Q: Which surface of the target does this binder cover?

A: It covers an exposed strand edge and the neighbouring helix and loops of a GIY-YIG nuclease family protein from Bacteroidota. All structures and outcomes here are computed, not measured.

Q: The target sequence is: MASVYILFSFTAGKYYTGVTKDLEKRIEYHLSREFRNSYTAKYSDWELYLEISDLPLGTALKMESHIKRMKSKNYIQNLKKYPEMVEKLISKYR

The starting minibinder, 64 residues long, is: MSLAERLRRLLRPYASFRRSADGYTLARVRTPGGRTLFFDFRDADLSPAERARILRFAREALAQ

Backbone model:
Amino acid sequence: MASVYILFSFTAGKYYTGVTKDLEKRIEYHLSREFRNSYTAKYSDWELYLEISDLPLGTALKMESHIKRMKSKNYIQNLKKYPEMVEKLISKYR
Amino acid sequence: MSLAERLRRLLRPYASFRRSADGYTLARVRTPGGRTLFFDFRDADLSPAERARILRFAREALAQ
């Protein structure tokens, strides 16, 4: 089982979308500084904006690709605001 | 007072802090409202304006 997660940097005004099988471990990876070339290492302040858990890995990867293709801050904000949009997206890629 | 000290005072009940070998302040926060934040900075790399924005973000996140 996997999760789609979205991070937001307030000072950068930017979102980051990822997929993981273990979100706690992935957050510790983002804090490790061992991978200074990671996208999240560029900015100093992050929030876990949205987490969509308990997905089959294939579904999570398709959802991540869709969200990245949209390239829309408004779409991401609506995913957080309207749970039915998330449910529709899960159903689409089930 | 450094940003690191200001954030520690503000977030102490809700956060764990550590310092990397190369001087970065690393923090993980779970606010009372259930928000998860994390910070990754060196004070010397940040302008006064950037430090103020980060501190404002932390304060606003706690007020939720």

How do they fit together?

A: The binder's third strand pairs with the target's strand, with backbone hydrogen bonds from binder T36, F38 and D40 to target L48, W46 and S44. Its second strand faces the target helix, and its second helix lies against target F10 and D45. This design is the first baseline, and any variant predicted to bind better takes its place.

Q: Does R28G with F38Y strengthen the binder's hold on the target?

A: No, predicted binding gets far weaker. In the baseline, binder R28 forms salt bridges with target E24 and E28 and rests on I27, while binder F38 sits among target L7, H30, L31 and W46. The variant cannot be placed reliably. Glycine removes the charge pairing and tends to destabilize strands, and tyrosine brings a hydroxyl to a largely nonpolar patch, so either could be responsible.

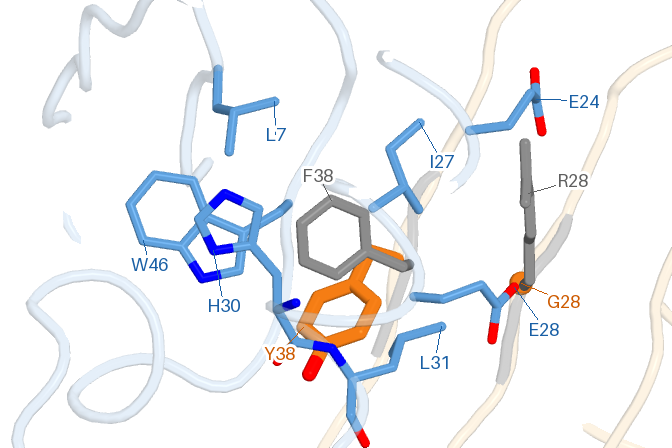
F38Y and R28G are overlaid on the earlier pose near target E24, E28, L31 and W46, with old side chains gray, new ones orange and target residues blue. Only one of the repeated predictions is pictured each time, with dashes for its possible hydrogen bonds; the text goes by what most predictions agree on, which may be fewer bonds.

Q: Do A27V, F38T, F39M and F41N leave binding better or worse than the baseline?

A: Far worse, by prediction. Binder F38 loses the ring that covers the patch around target L31, and binder F39 loses the ring against target D45. Binder A27 and F41 originally just graze target L31 and S44, respectively. No dependable arrangement emerges, but stripping three aromatic rings from the pairing strand plausibly harms both interface and fold.

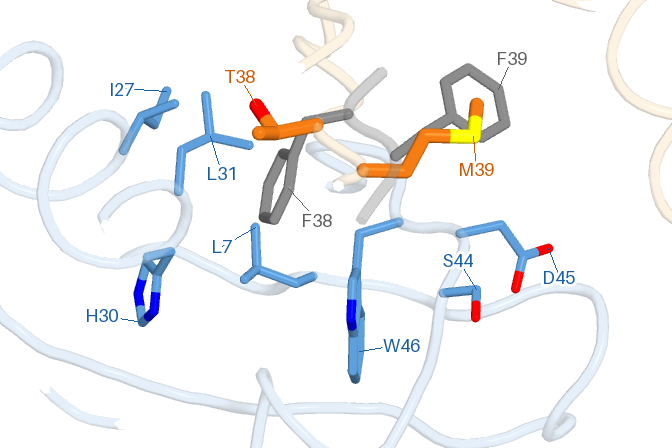
F38T and F39M are overlaid on the earlier pose beside target L31, D45 and W46.

Q: Do Y24T and R56N make the binder stick better?

A: No, they make predicted binding worse. Binder Y24, on the second strand, lies against target R33, while binder R56, on the second helix, only brushes target F10. Threonine may be too short to replace the ring, though the variant has no trustworthy pose to confirm that.

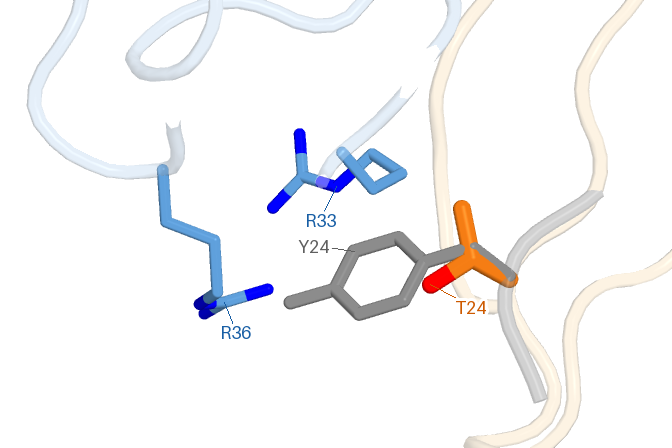
Y24T is overlaid on the earlier pose near target R33 and R36.

Q: Could F57L boost affinity?

A: Yes, it is predicted to, and it becomes the baseline. On the binder's second helix, leucine touches target F10 and D45 as phenylalanine does, but the binder shifts. Binder L26 moves from target R33 to L31, binder F38 reaches target I27, and binder D40 pairs with target R36. Binder R28 lets go of target I27 and E28. The smaller side chain may let the sheet settle onto the nonpolar patch.

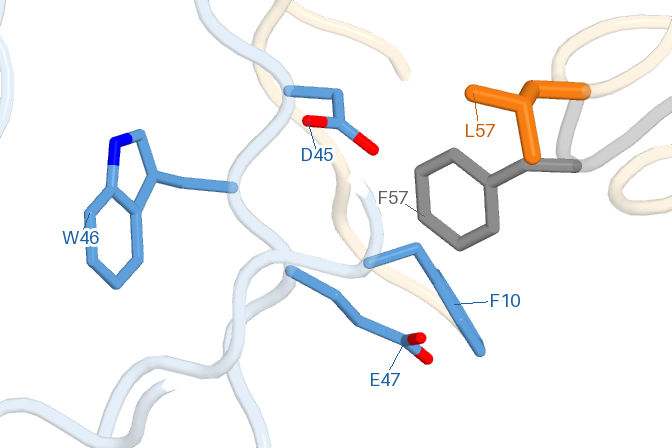
F57L is shown with target F10, D45, W46 and E47.

Q: What is the net effect of D40N?

A: Essentially none in the prediction, so the baseline stays. Without its charge, binder position 40 loses the salt bridge to target R36, but keeps its backbone pairing with target S44 and adds a hydrogen bond there. Binder R53 gains contact with target T11, while contacts with target K42 and Y43 drop away. The gains and losses may cancel.

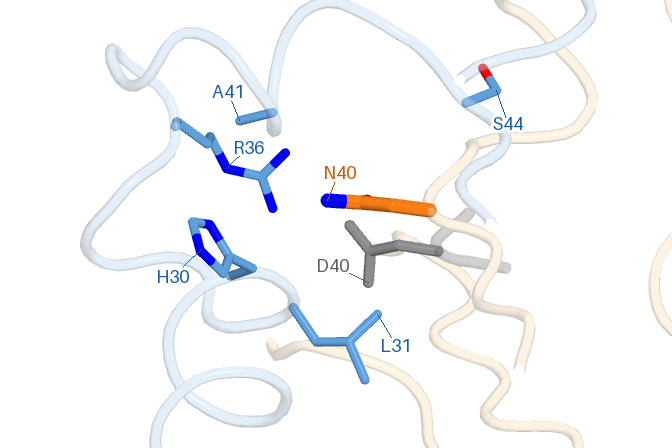
D40N is shown with target L31, R36 and S44.

Q: How would binding shift with F38W and D40N together?

A: It is predicted to strengthen, and both mutations carry forward. Binder W38 keeps the backbone bond to target W46 and the contacts with target I27 and L31, and its larger ring also reaches target L48. Binder N40 again gives up target R36, and here hydrogen-bonds to the backbone of target L31. Since D40N alone changes little, tryptophan probably supplies the gain by covering more nonpolar surface.

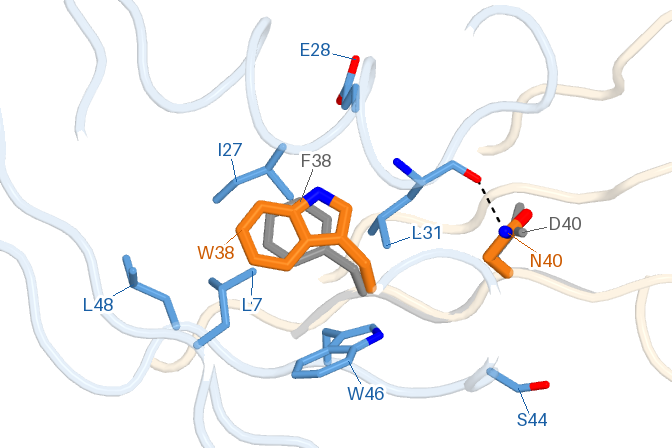
F38W and D40N are shown with target I27, L31, S44, W46 and L48.

Q: Do S20F and L57I tighten the hold?

A: Yes, modelled binding strengthens, and both are kept. On the binder's first strand, S20 has no lasting contact, whereas F20 just reaches target R36. Binder I57 retains leucine's contacts with target F10 and D45. Elsewhere, binder N40 gains a hydrogen bond to target R36, and binder I54 meets target S44. Small adjustments in fit may add up, but neither mutation can be credited alone.

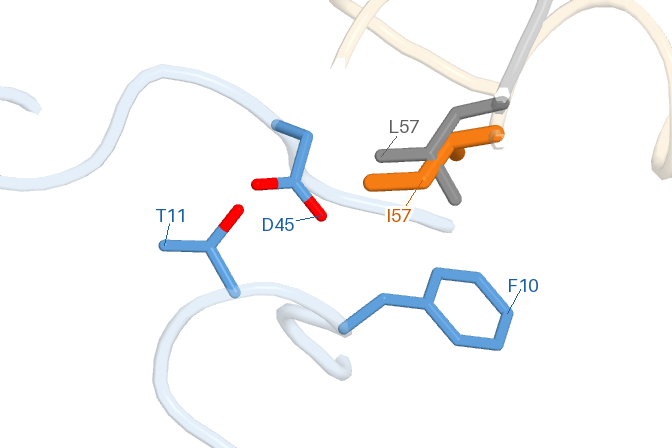
L57I is shown with target F10, T11 and D45.

Q: Is binding better or worse with P13R, F20Y, A21G and I54L?

A: Better, as computed, and all four join the baseline. Binder L54 spans target S44 and D45, where isoleucine meets only S44. Binder Y20 grazes target E28 as well as R36, and binder positions 13 and 21 make no steady contact before or after. Meanwhile, binder N40 loses its bond to target R36, and binder I57 leaves target D45. These contacts do not clearly explain the gain.

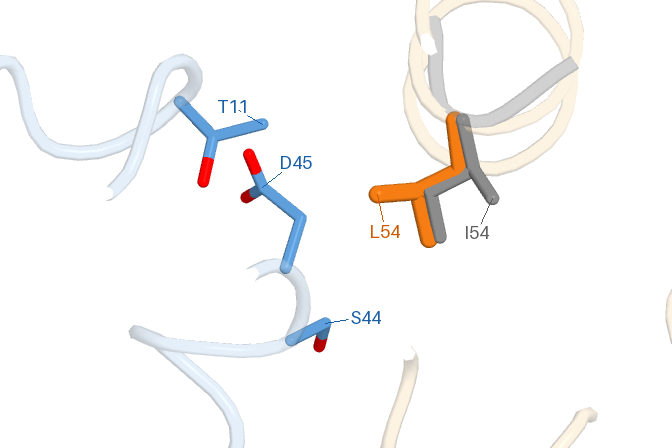
I54L is shown with target T11, S44 and D45.

Q: Does the binder stick better with N40D and D45L?

A: No, predicted binding is far worse. In the baseline, binder N40 touches target F35 and bonds to S44, and the binder's loop residue D45 rests on target A41. The variant lands elsewhere, with binder D40 at target M85 and K88, and binder L45 at target R69 and M70. Earlier designs accommodate D40, which casts suspicion on the loop leucine or the combination.

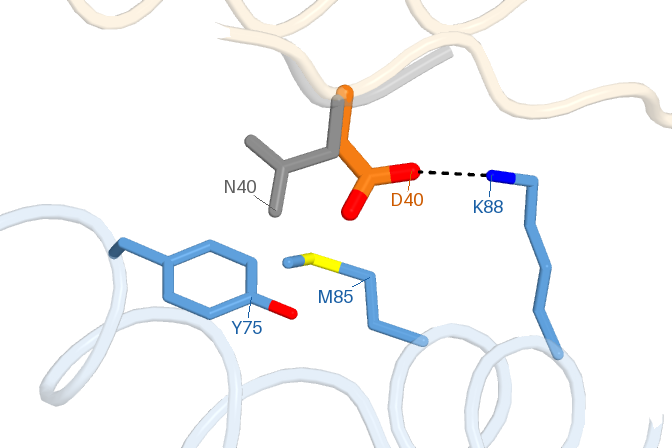
N40D is shown near target Y75, M85 and K88, with the old binder overlaid on the new pose.

Q: Could L11F and Y24R raise affinity?

A: Yes, a rise is predicted, and both are kept. Binder position 11, in the first helix, has no steady target contact either way. Binder Y24 leans on target R36, whereas R24 skims target S32, E34, F35 and R36. Hydrogen bonds appear from binder W38 to target E28 and from binder N40 to target E34, and binder L46 meets target Y43. These may outweigh the salt bridges lost from binder R18 and D22 to target E28 and R36, though the two mutations' roles cannot be separated.

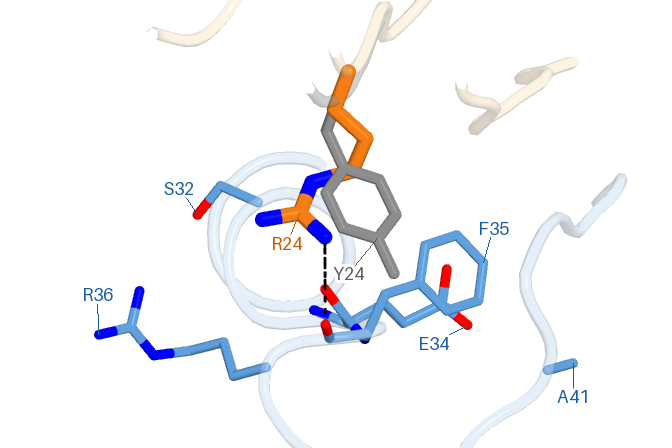
Y24R is shown with target S32, E34, F35 and R36.

Q: What is the net effect of Y20L, R24Y, N40H and R53Q?

A: A net loss in predicted binding. Binder L20 and Q53 preserve the contacts with target S32 and T11, and binder Y24 returns to target R36. Binder H40 still bonds to target L31 and S44, but lacks asparagine's contacts with target E34 and F35. Binder W38 also loses its bond to target E28, which pairs with binder R18 instead. The missing hydrogen bonds may account for the loss.

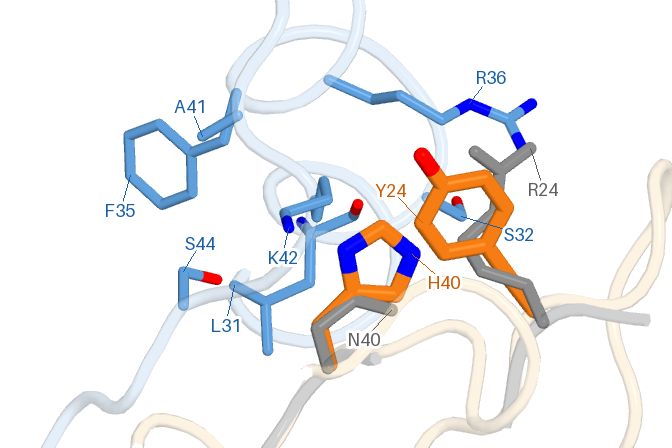
N40H and R24Y are shown with target L31, F35, R36 and S44.

Q: How would binding shift with F39L and E50Q?

A: It is expected to weaken. Binder position 39 still touches target D45, and binder position 50 still touches target Y43, so the contacts offer no explanation. The ring may support the pairing strand better than leucine does, or glutamate's charge may suit nearby target K42.

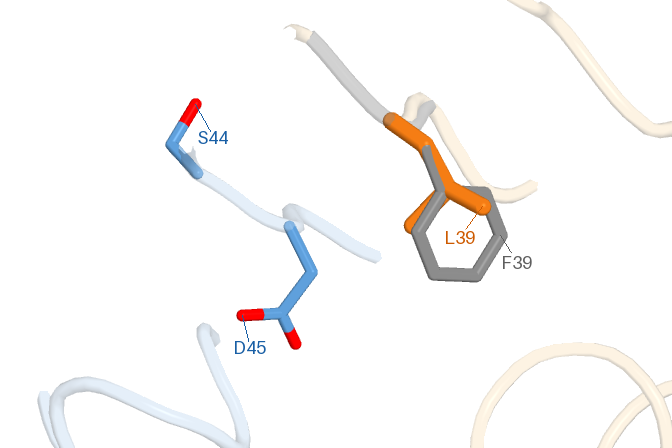
F39L is shown with target S44 and D45.

Q: Do L37M and I57Y strengthen the hold?

A: No, computed binding gets weaker. Binder M37 stays against target E47 and binder Y57 against target F10. Despite some new packing elsewhere, binder W38 loses its bond to target E28, and binder R30 its salt bridge to target E24. A bulky ring at 57 may seat the binder less well, which agrees with F57L, although methionine could contribute.

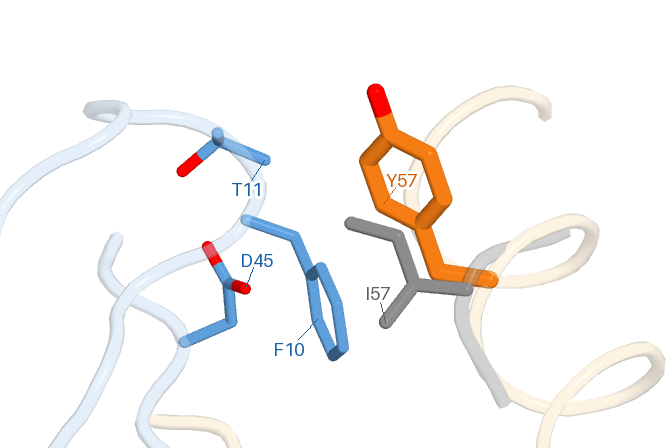
I57Y is shown with target F10, T11 and D45.

Q: Do R24M and F41V leave binding better or worse?

A: Far worse in the prediction. Binder M24 settles on target S32 instead of skimming the adjoining loop, and binder V41 grazes target S44 instead of K42 and Y43. The hydrogen bonds to target E28 and E34 disappear, as does binder L46's contact with target Y43. Binder F41 may brace this end of the interface, but losing the arginine could matter too.

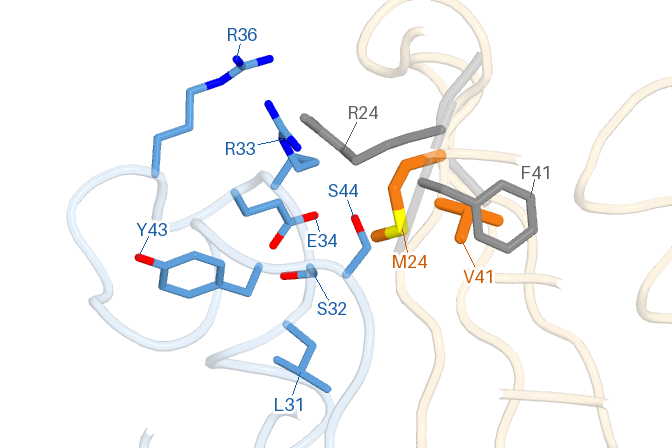
R24M and F41V are shown with target S32, E34, R36, Y43 and S44.

Q: Would N40H with L54I make it stick better?

A: No, modelled binding worsens. Binder H40 keeps contact with target L31, F35 and S44 but loses the bond to E34, while binder I54 touches target Y43 just as leucine now does. Binder W38 again loses its bond to target E28, and binder Y20 and L26 lift off target S32 and L31. Both histidine variants suggest a poorer fit than asparagine, though neither isolates it.

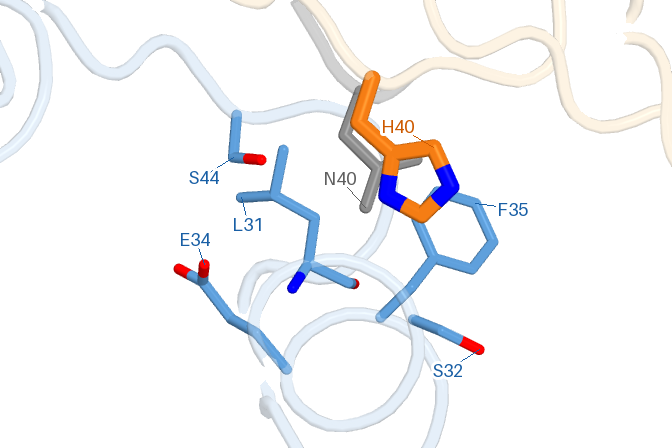
N40H is shown with target L31, E34, F35 and S44.

Q: Could Y20F and R30E boost affinity?

A: No, predicted binding stays about level, and the baseline stands. Binder F20 rests on target S32 as tyrosine does. Binder E30 gives up arginine's salt bridge to target E24, while binder R53 gains a hydrogen bond to the backbone of target T11. The hydroxyl and that salt bridge seem dispensable, unless opposing effects cancel.

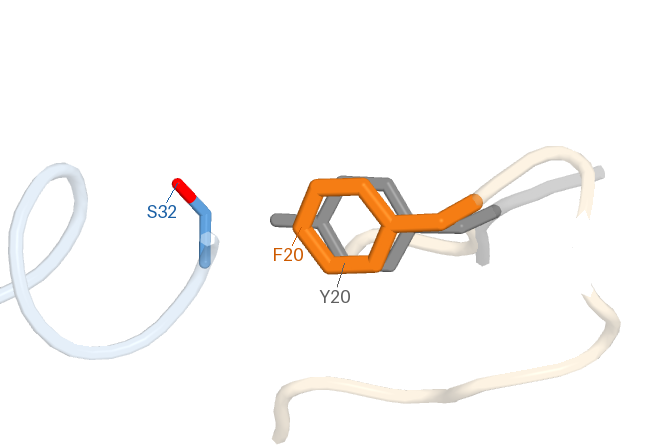
Y20F is shown with target S32.

Q: Which design comes out best overall?

A: The current baseline, which is predicted to bind far better than the start and has a confidently modelled interface. It carries L11F, P13R, S20Y, A21G, Y24R, F38W, D40N, I54L and F57I.

Its sequence is: MSLAERLRRLFRRYASFRRYGDGRTLARVRTPGGRTLWFNFRDADLSPAERARLLRIAREALAQ

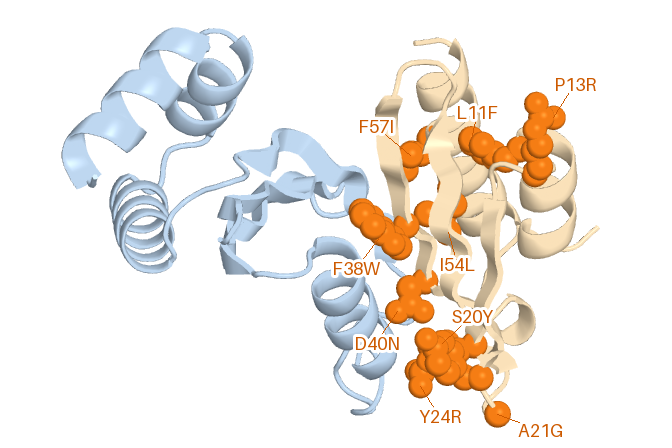
The final complex is shown with the target pale blue, the binder pale orange and side chains that differ from the start as orange spheres.

Q: What does this target want from a binder?

A: The predictions favor a strand whose positions 36, 38 and 40 pair with target L48, W46 and S44. Tryptophan suits binder position 38, covering target I27, L31 and L48 while hydrogen-bonding to E28. Asparagine at binder position 40 offers compact polar contacts with target L31 and E34, although it brings no gain when introduced alone. Against target F10, binder position 57 fares better with leucine or isoleucine than with an aromatic ring.

Around that core, the favored binder has R24 beside the target loop, L54 on target Y43, and R28 and R35 paired with target E24 and E47. The predictions argue against removing the binder's rings at 38, 39 and 41, and against glycine at 28, histidine at 40 or leucine at 45. Each of those warnings comes from combined mutations, so none is established for a single position.